# A minibinder against UPF0235 protein Ppro_0022

The starting design was a 94-residue minibinder that sat against the bacterial UPF0235 protein Ppro_0022 mainly through its first and third helices. All structures and binding effects described here were predicted, and none were measured.

Target sequence: MNRPETSCYSVTAKGVVLNLYIQPRASKNEICGLVDNSLKLRLTSPPVDGAANKLCREFLADLLHVPKSAVEIISGETSRHKRVRIATADSDLISSRIQGLLS

Starting binder: MMAGELELSPEDLRLARGFAREFLRSPRPAAVARRWRGRFVRTLAGRAREVIARFREAFLTYLRVFRESGDRERVRALRAFIREFRREIRRARQ

Computed backbone of the complex, before any changes:
Amino acid sequence: MNRPETSCYSVTAKGVVLNLYIQPRASKNEICGLVDNSLKLRLTSPPVDGAANKLCREFLADLLHVPKSAVEIISGETSRHKRVRIATADSDLISSRIQGLLS
Amino acid sequence: MMAGELELSPEDLRLARGFAREFLRSPRPAAVARRWRGRFVRTLAGRAREVIARFREAFLTYLRVFRESGDRERVRALRAFIREFRREIRRARQ
């Protein structure tokens, strides 16, 4: 059964846009489920700097099996509320992988 | 949605995704690209510049993805496609 696309991500012509809520200074990197249509992530980085963005990109790239360069923060660079684009020619595959993280 | 960041309509998105899927899965991506190029030019030549730009940005995004994955055949085919699409669109809009 497919989950609604509006939960935390949407498909675009360039790939998939994912809404995130970032909790920094965590003891480990982890997925915490949905919070208000955002995927909540705990990251070990210091808050609100380039380190958090770098770690966010790396963690998502690993989770979704895409190159780090495919993960672009498109809004919220200095905010806990971030939007990222996952550049892909195969948005169906990436959407399926995101859905798997939420199961 | 932010100003200037409009995405494609559902119909146009289906067109872009249909190309991407066929191109990605084909053992002959250059032939797929040639066939779809004609279709895109016919479909887009009369459209707003912003819509054409959105399709071009999607094609460039795919090119970057294939380049980063090391898929040389698809990079070559898509680079030629983007170059010829740009020329043919410009010619058709004169």

The site centred on two target loops, Thr12 to Gly15 and Thr88 to Asp90. On binder helix 1, Leu13 lay against the first loop and Leu24 against the second, while Arg17 and Arg21 paired with target Asp92. On helix 3, Ala58, Thr61, Tyr62, Val65 and Phe66 ran across both loops and the adjoining strand.

## 1. R17A

The R17A variant was predicted to bind less strongly than the starting design. Binder Arg17 had touched target Val11, hydrogen-bonded to Ser91 and formed a salt bridge with Asp92. Alanine's side chain can supply neither polar interaction, which may explain why the binder could not be placed reliably. The change was dropped.

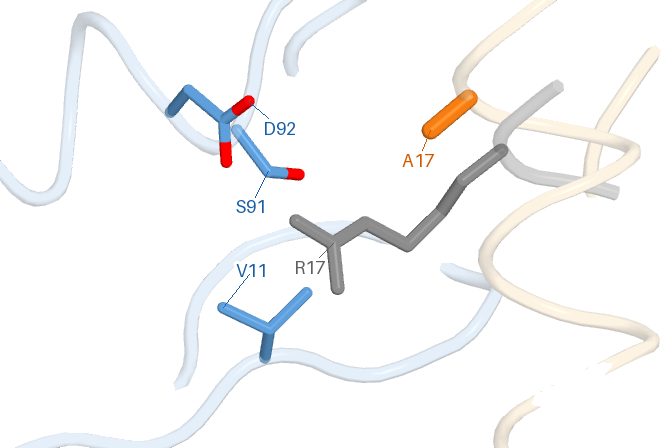
R17A, with the old side chain in gray, the new one in orange, and target Val11, Ser91 and Asp92 in blue. Throughout, dashed lines are the polar contacts of just the one model drawn; the text counts only contacts that most of the models share.

## 2. Y62F

The takeaway for Y62F was that predicted binding deteriorated. Binder Tyr62 had spanned the two loops, hydrogen-bonding to the backbone of target Ala13 while resting against Thr88 and Ala89. Phenylalanine lacks the hydroxyl for that bond, a plausible cause, although the variant's placement was too uncertain to show its contacts. Tyrosine stayed.

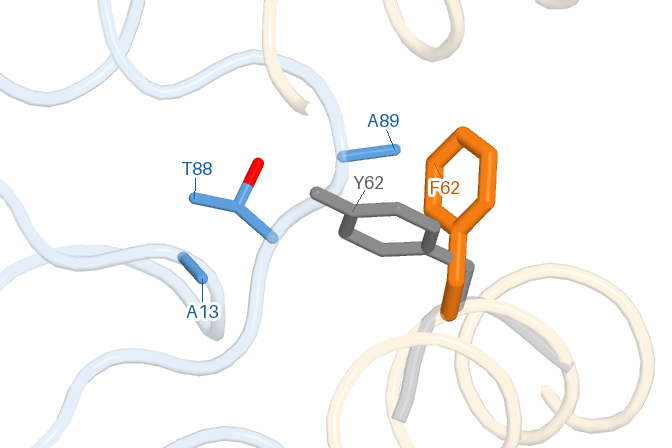
Y62F laid onto the earlier design's pose, beside target Ala13, Thr88 and Ala89.

## 3. E57W

Put simply, E57W made the modelled binder stick less tightly. Glu57, on helix 3, had only grazed target Lys14, and no dependable arrangement emerged with tryptophan. The added bulk, or the loss of a negative charge near the lysine, may have been responsible. Glutamate was retained.

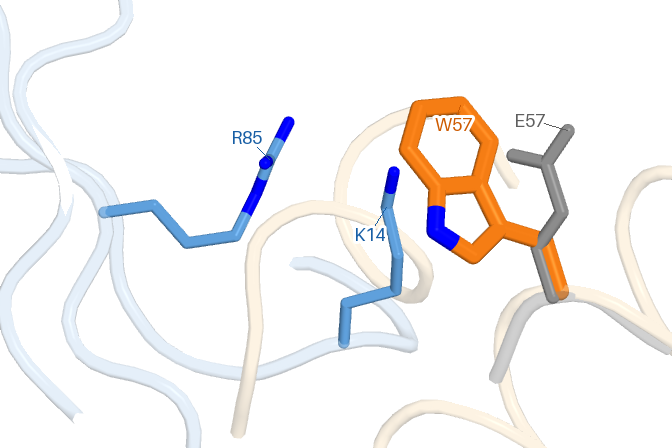
E57W superimposed on the earlier design's pose, with target Lys14 and Arg85.

## 4. R21Y

The R21Y variant was expected to bind less strongly. Binder Arg21 had formed a salt bridge with target Asp92, which a neutral tyrosine cannot reproduce. The variant's position on the target was uncertain, so that explanation is tentative. The starting design remained the best design so far.

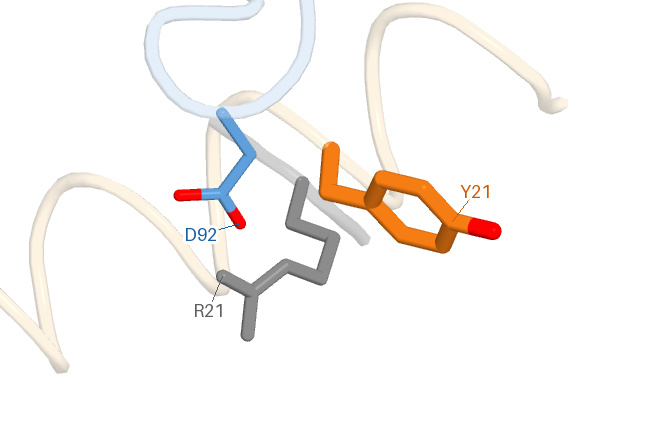
R21Y beside target Asp92.

## 5. R17Q

For R17Q, the takeaway was a large improvement in predicted binding. Binder Gln17 kept the hydrogen bond to target Ser91 but gave up arginine's contact with Val11 and its salt bridge with Asp92. These contacts alone do not explain the gain. Perhaps a shorter, neutral side chain fitted more easily while still offering the polar group that alanine lacked. This became the best design so far.

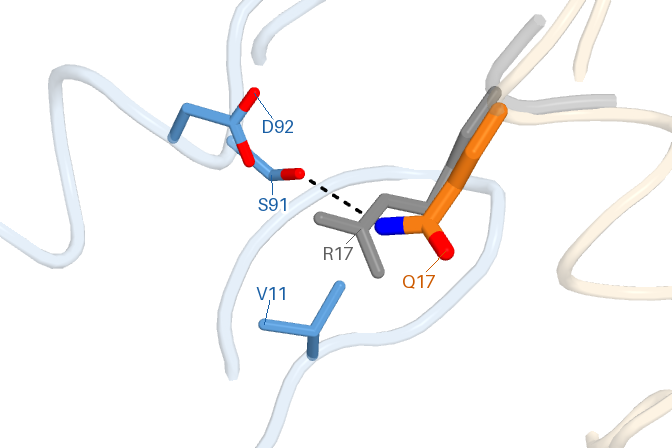
R17Q among target Val11, Ser91 and Asp92.

## 6. F66Y

In short, F66Y was predicted to loosen the binder's hold relative to the R17Q design. Both rings at this helix 3 position lay against target Ala89. The added hydroxyl gained no hydrogen bond to the target, and may have been costly to place near a nonpolar methyl group. Phenylalanine stayed.

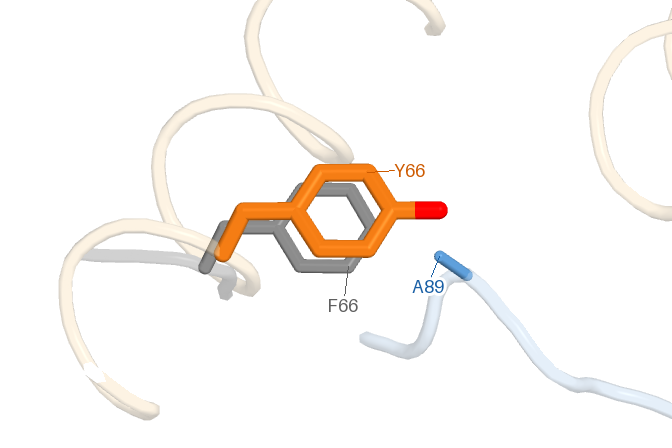
F66Y next to target Ala89.

## 7. L13V

The L13V variant was predicted to bind more strongly. On helix 1, Leu13 had touched target Thr12 and Ala13, whereas valine met Val11 and Thr12. Binder Gln17 also gained contact with Val11 and hydrogen bonds to the backbone of Thr12 and Ala13, although binder Leu8 lost touch with Ala13. The smaller side chain may have let the helix settle so that the glutamine's amide could reach the loop. L13V was carried forward alongside R17Q.

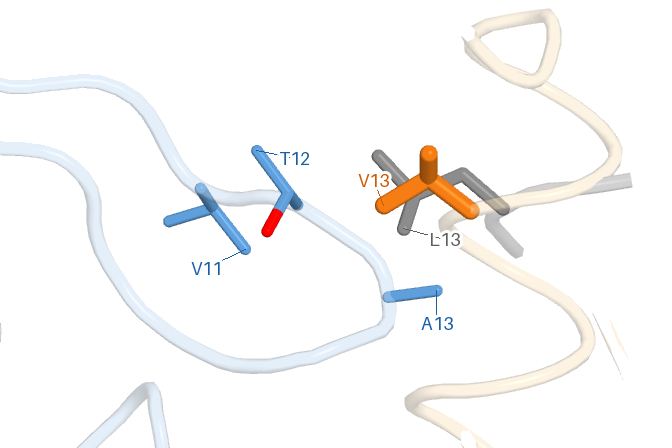
L13V with target Val11, Thr12 and Ala13.

## 8. M1S

The takeaway for M1S was that computed binding held roughly steady. Neither methionine nor serine at the binder's N-terminus made lasting contact with the target, so there was apparently little to gain or lose. The change was not kept.

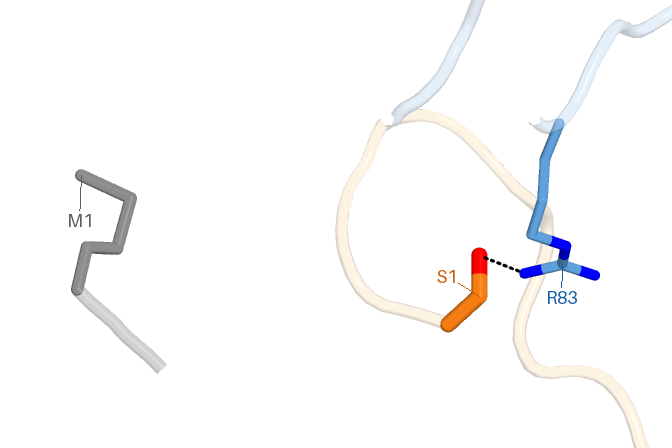
M1S with target Arg83, the old binder laid onto the new pose.

## 9. Q17Y

Put simply, Q17Y made the modelled binder stick far less tightly. Binder Gln17 had touched target Val11 and hydrogen-bonded to Ser91 and the backbone of Thr12 and Ala13. Tyrosine instead lay against Ser91 and Asp92, hydrogen-bonding to the latter. Those contacts with the target helix seemingly could not replace the ties to the first loop. Glutamine stayed.

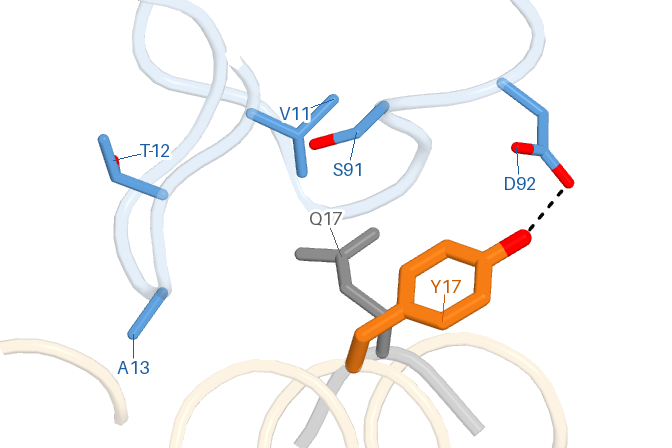
Q17Y with target Val11, Thr12, Ala13, Ser91 and Asp92.

## 10. R54E

The R54E variant was expected to bind more strongly. Arg54, on helix 3, had no persistent partner on the target, whereas glutamate formed a salt bridge with target Lys14. Meanwhile, binder Glu57 lost its own bridge to that lysine, and binder Ala20 and Val65 lost contact with target Ala89 and Ala87, respectively. Replacing a positive charge with a negative one near the lysine presumably outweighed those losses. R17Q + L13V + R54E became the best design so far.

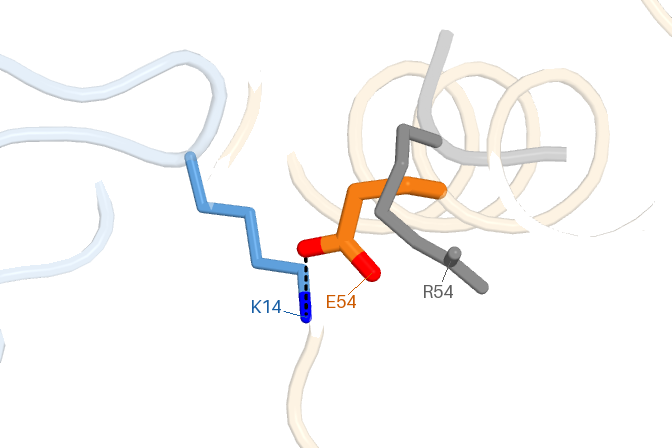
R54E beside target Lys14.

## 11. Y62F

On this newer background, the takeaway for Y62F was again that predicted binding deteriorated. Binder Tyr62 had touched target Ala13 and Ala89 and hydrogen-bonded to the Ala13 backbone. Phenylalanine met only Thr88 and Ala89. Although binder Ala20 regained contact with Ala89, the result suggested that the hydroxyl's link to the first loop mattered more. The change was dropped.

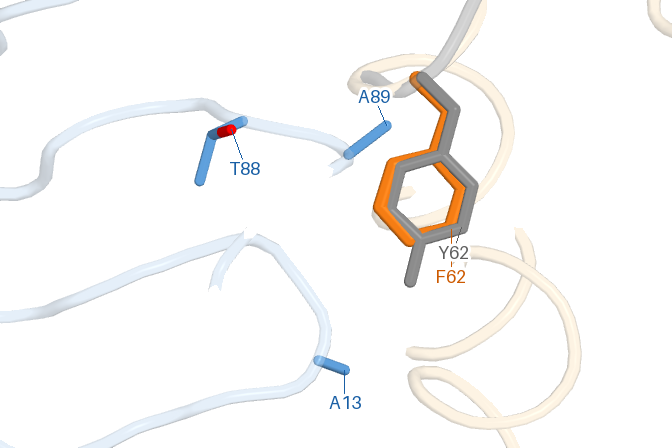
Y62F among target Ala13, Thr88 and Ala89.

## 12. E5K

In short, E5K left the modelled binder sticking about as tightly as before. Glu5, in the binder's N-terminal loop, had formed a salt bridge with target Arg85, and lysine found no stable partner. That bridge therefore appeared to contribute little, as is common for charge pairs on flexible segments. Glutamate was retained.

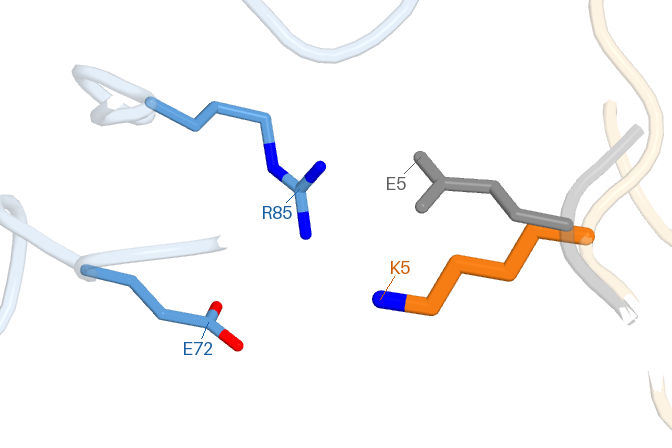
E5K with target Glu72 and Arg85.

## 13. Y62I

The Y62I variant was predicted to bind less strongly. Isoleucine only brushed target Thr88 and Ala89 and lost tyrosine's hold on Ala13. Elsewhere, binder Val65 regained contact with target Ala87, while binder Arg25 lost a salt bridge with Asp92. A short, branched side chain with no hydroxyl seemed unable to span the two loops. Tyrosine stayed.

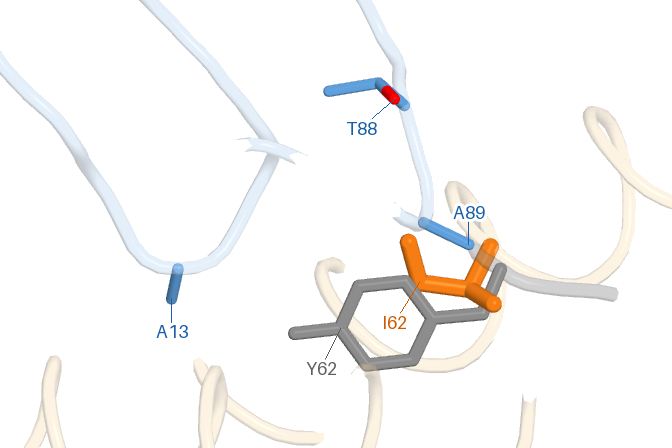
Y62I near target Ala13, Thr88 and Ala89.

## 14. L24I

For L24I, the takeaway was that computed binding barely moved. Leu24, on helix 1, had rested against target Asp90, and isoleucine reached both Ala89 and Asp90. The position seemed to accept either of these similarly sized nonpolar side chains, with no clear benefit from the extra contact. Leucine stayed.

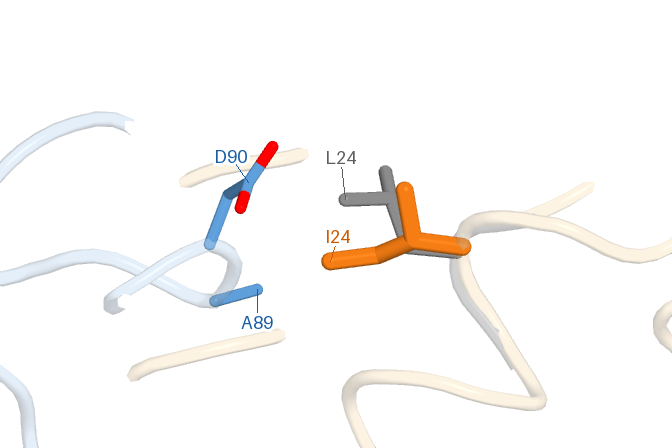
L24I beside target Ala89 and Asp90.

## 15. M2F

Put simply, M2F was predicted to leave the binder's hold much as it was. Neither methionine nor phenylalanine in this N-terminal loop engaged the target consistently, so the aromatic ring presumably had no surface to cover. The change was not carried forward.

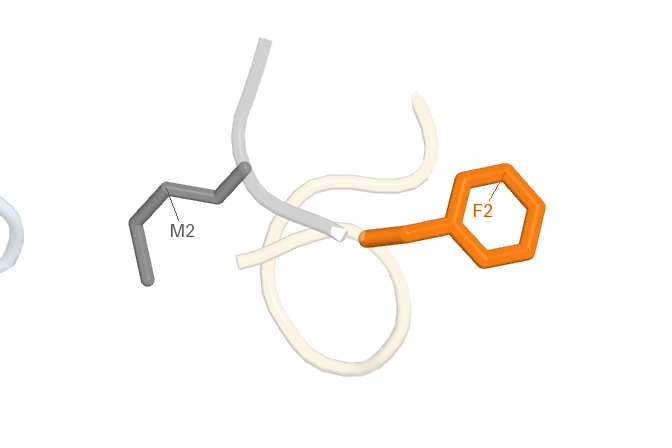
M2F with the old binder laid onto the new pose and no target residue close enough to draw.

## 16. A58L

The A58L variant was expected to bind far less strongly. Ala58, on helix 3, had sat against target Ala13, and leucine reached Lys14 as well. However, binder Val13 and Gln17 both lost contact with target Val11, and Gln17 lost its hydrogen bond to the Thr12 backbone. The larger side chain probably acted as a wedge, disturbing the fit of helix 1. Alanine stayed.

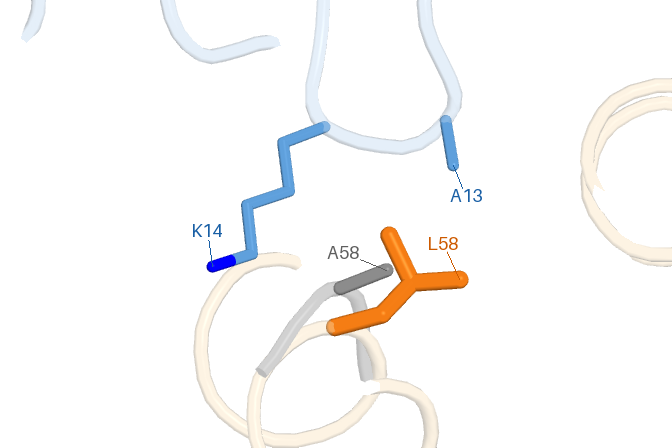
A58L next to target Ala13 and Lys14.

## 17. M2A

The takeaway for M2A was that predicted binding stayed about level. Like methionine, alanine at binder position 2 made no sustained contact with the target. Together with M2F, this suggested that side-chain size mattered little there. Methionine was retained.

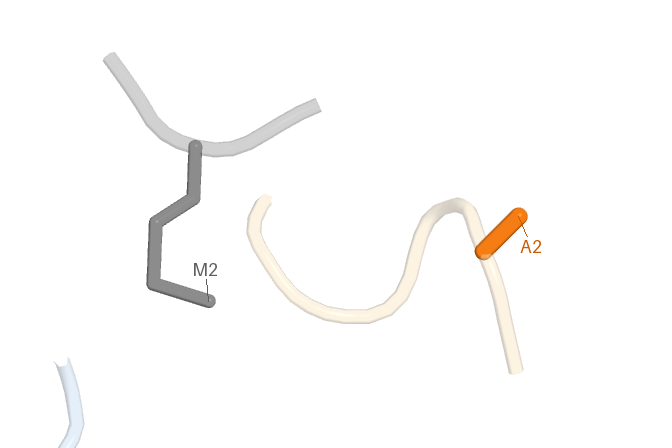
M2A with the old binder superimposed on the new pose and no target residue near enough to show.

## 18. T61Y

In short, T61Y made the modelled binder stick far less tightly. Thr61, on helix 3, had nestled against target Lys14 and Ala87, and with tyrosine the binder could not be positioned with any certainty. The ring was probably too large for the space that threonine filled. The change was dropped.

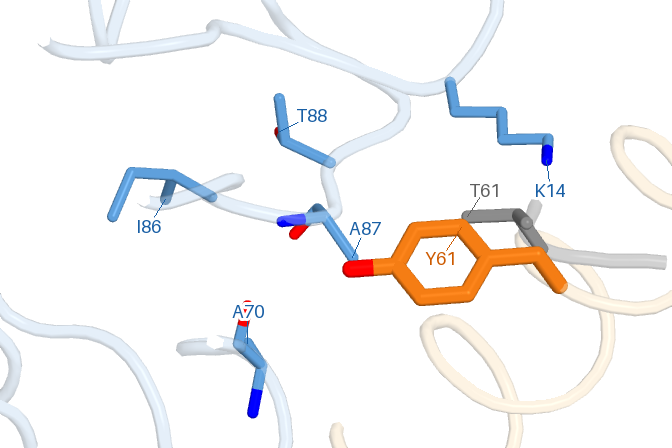
T61Y laid onto the earlier design's pose, with target Lys14, Ala70, Ile86, Ala87 and Thr88.

## The best design overall

The best design carried R17Q + L13V + R54E. It was predicted to bind far better than the starting design, and its interface was modelled with confidence.

Final binder: MMAGELELSPEDVRLAQGFAREFLRSPRPAAVARRWRGRFVRTLAGRAREVIAEFREAFLTYLRVFRESGDRERVRALRAFIREFRREIRRARQ

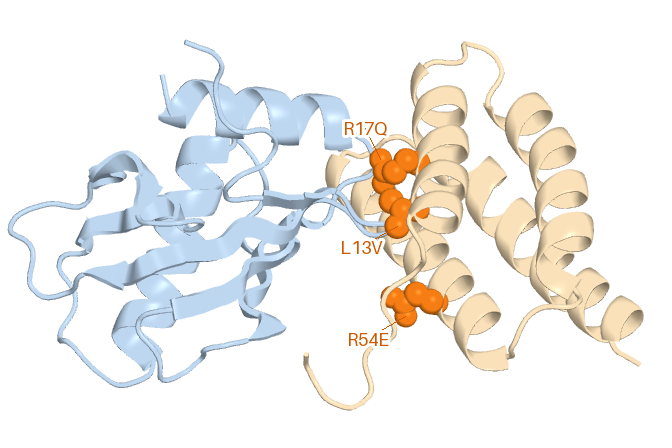
The final complex, with the target in pale blue, the binder in pale orange and the side chains that differ from the start as orange spheres.

## What this target wants from a binder

The predictions favored a close fit around the target's first loop, with hydrogen bonds to its backbone. On binder helix 1, that meant a compact valine at position 13 and glutamine at 17, in preference to arginine, alanine or tyrosine. Arginine at 21, facing target Asp92, fared better than tyrosine.

On helix 3, they favored an acidic residue at 54 for target Lys14, small side chains at 58 and 61, tyrosine at 62 to link both loops, and nonpolar phenylalanine at 66 against target Ala89. The changes tried at binder positions 1, 2, 5 and 24 made little difference.

Above all, the predictions argued against tyrosine at 17 and added bulk at 58 or 61, which brought the largest losses. They also disfavored tryptophan at 57 and removal of the Tyr62 hydroxyl.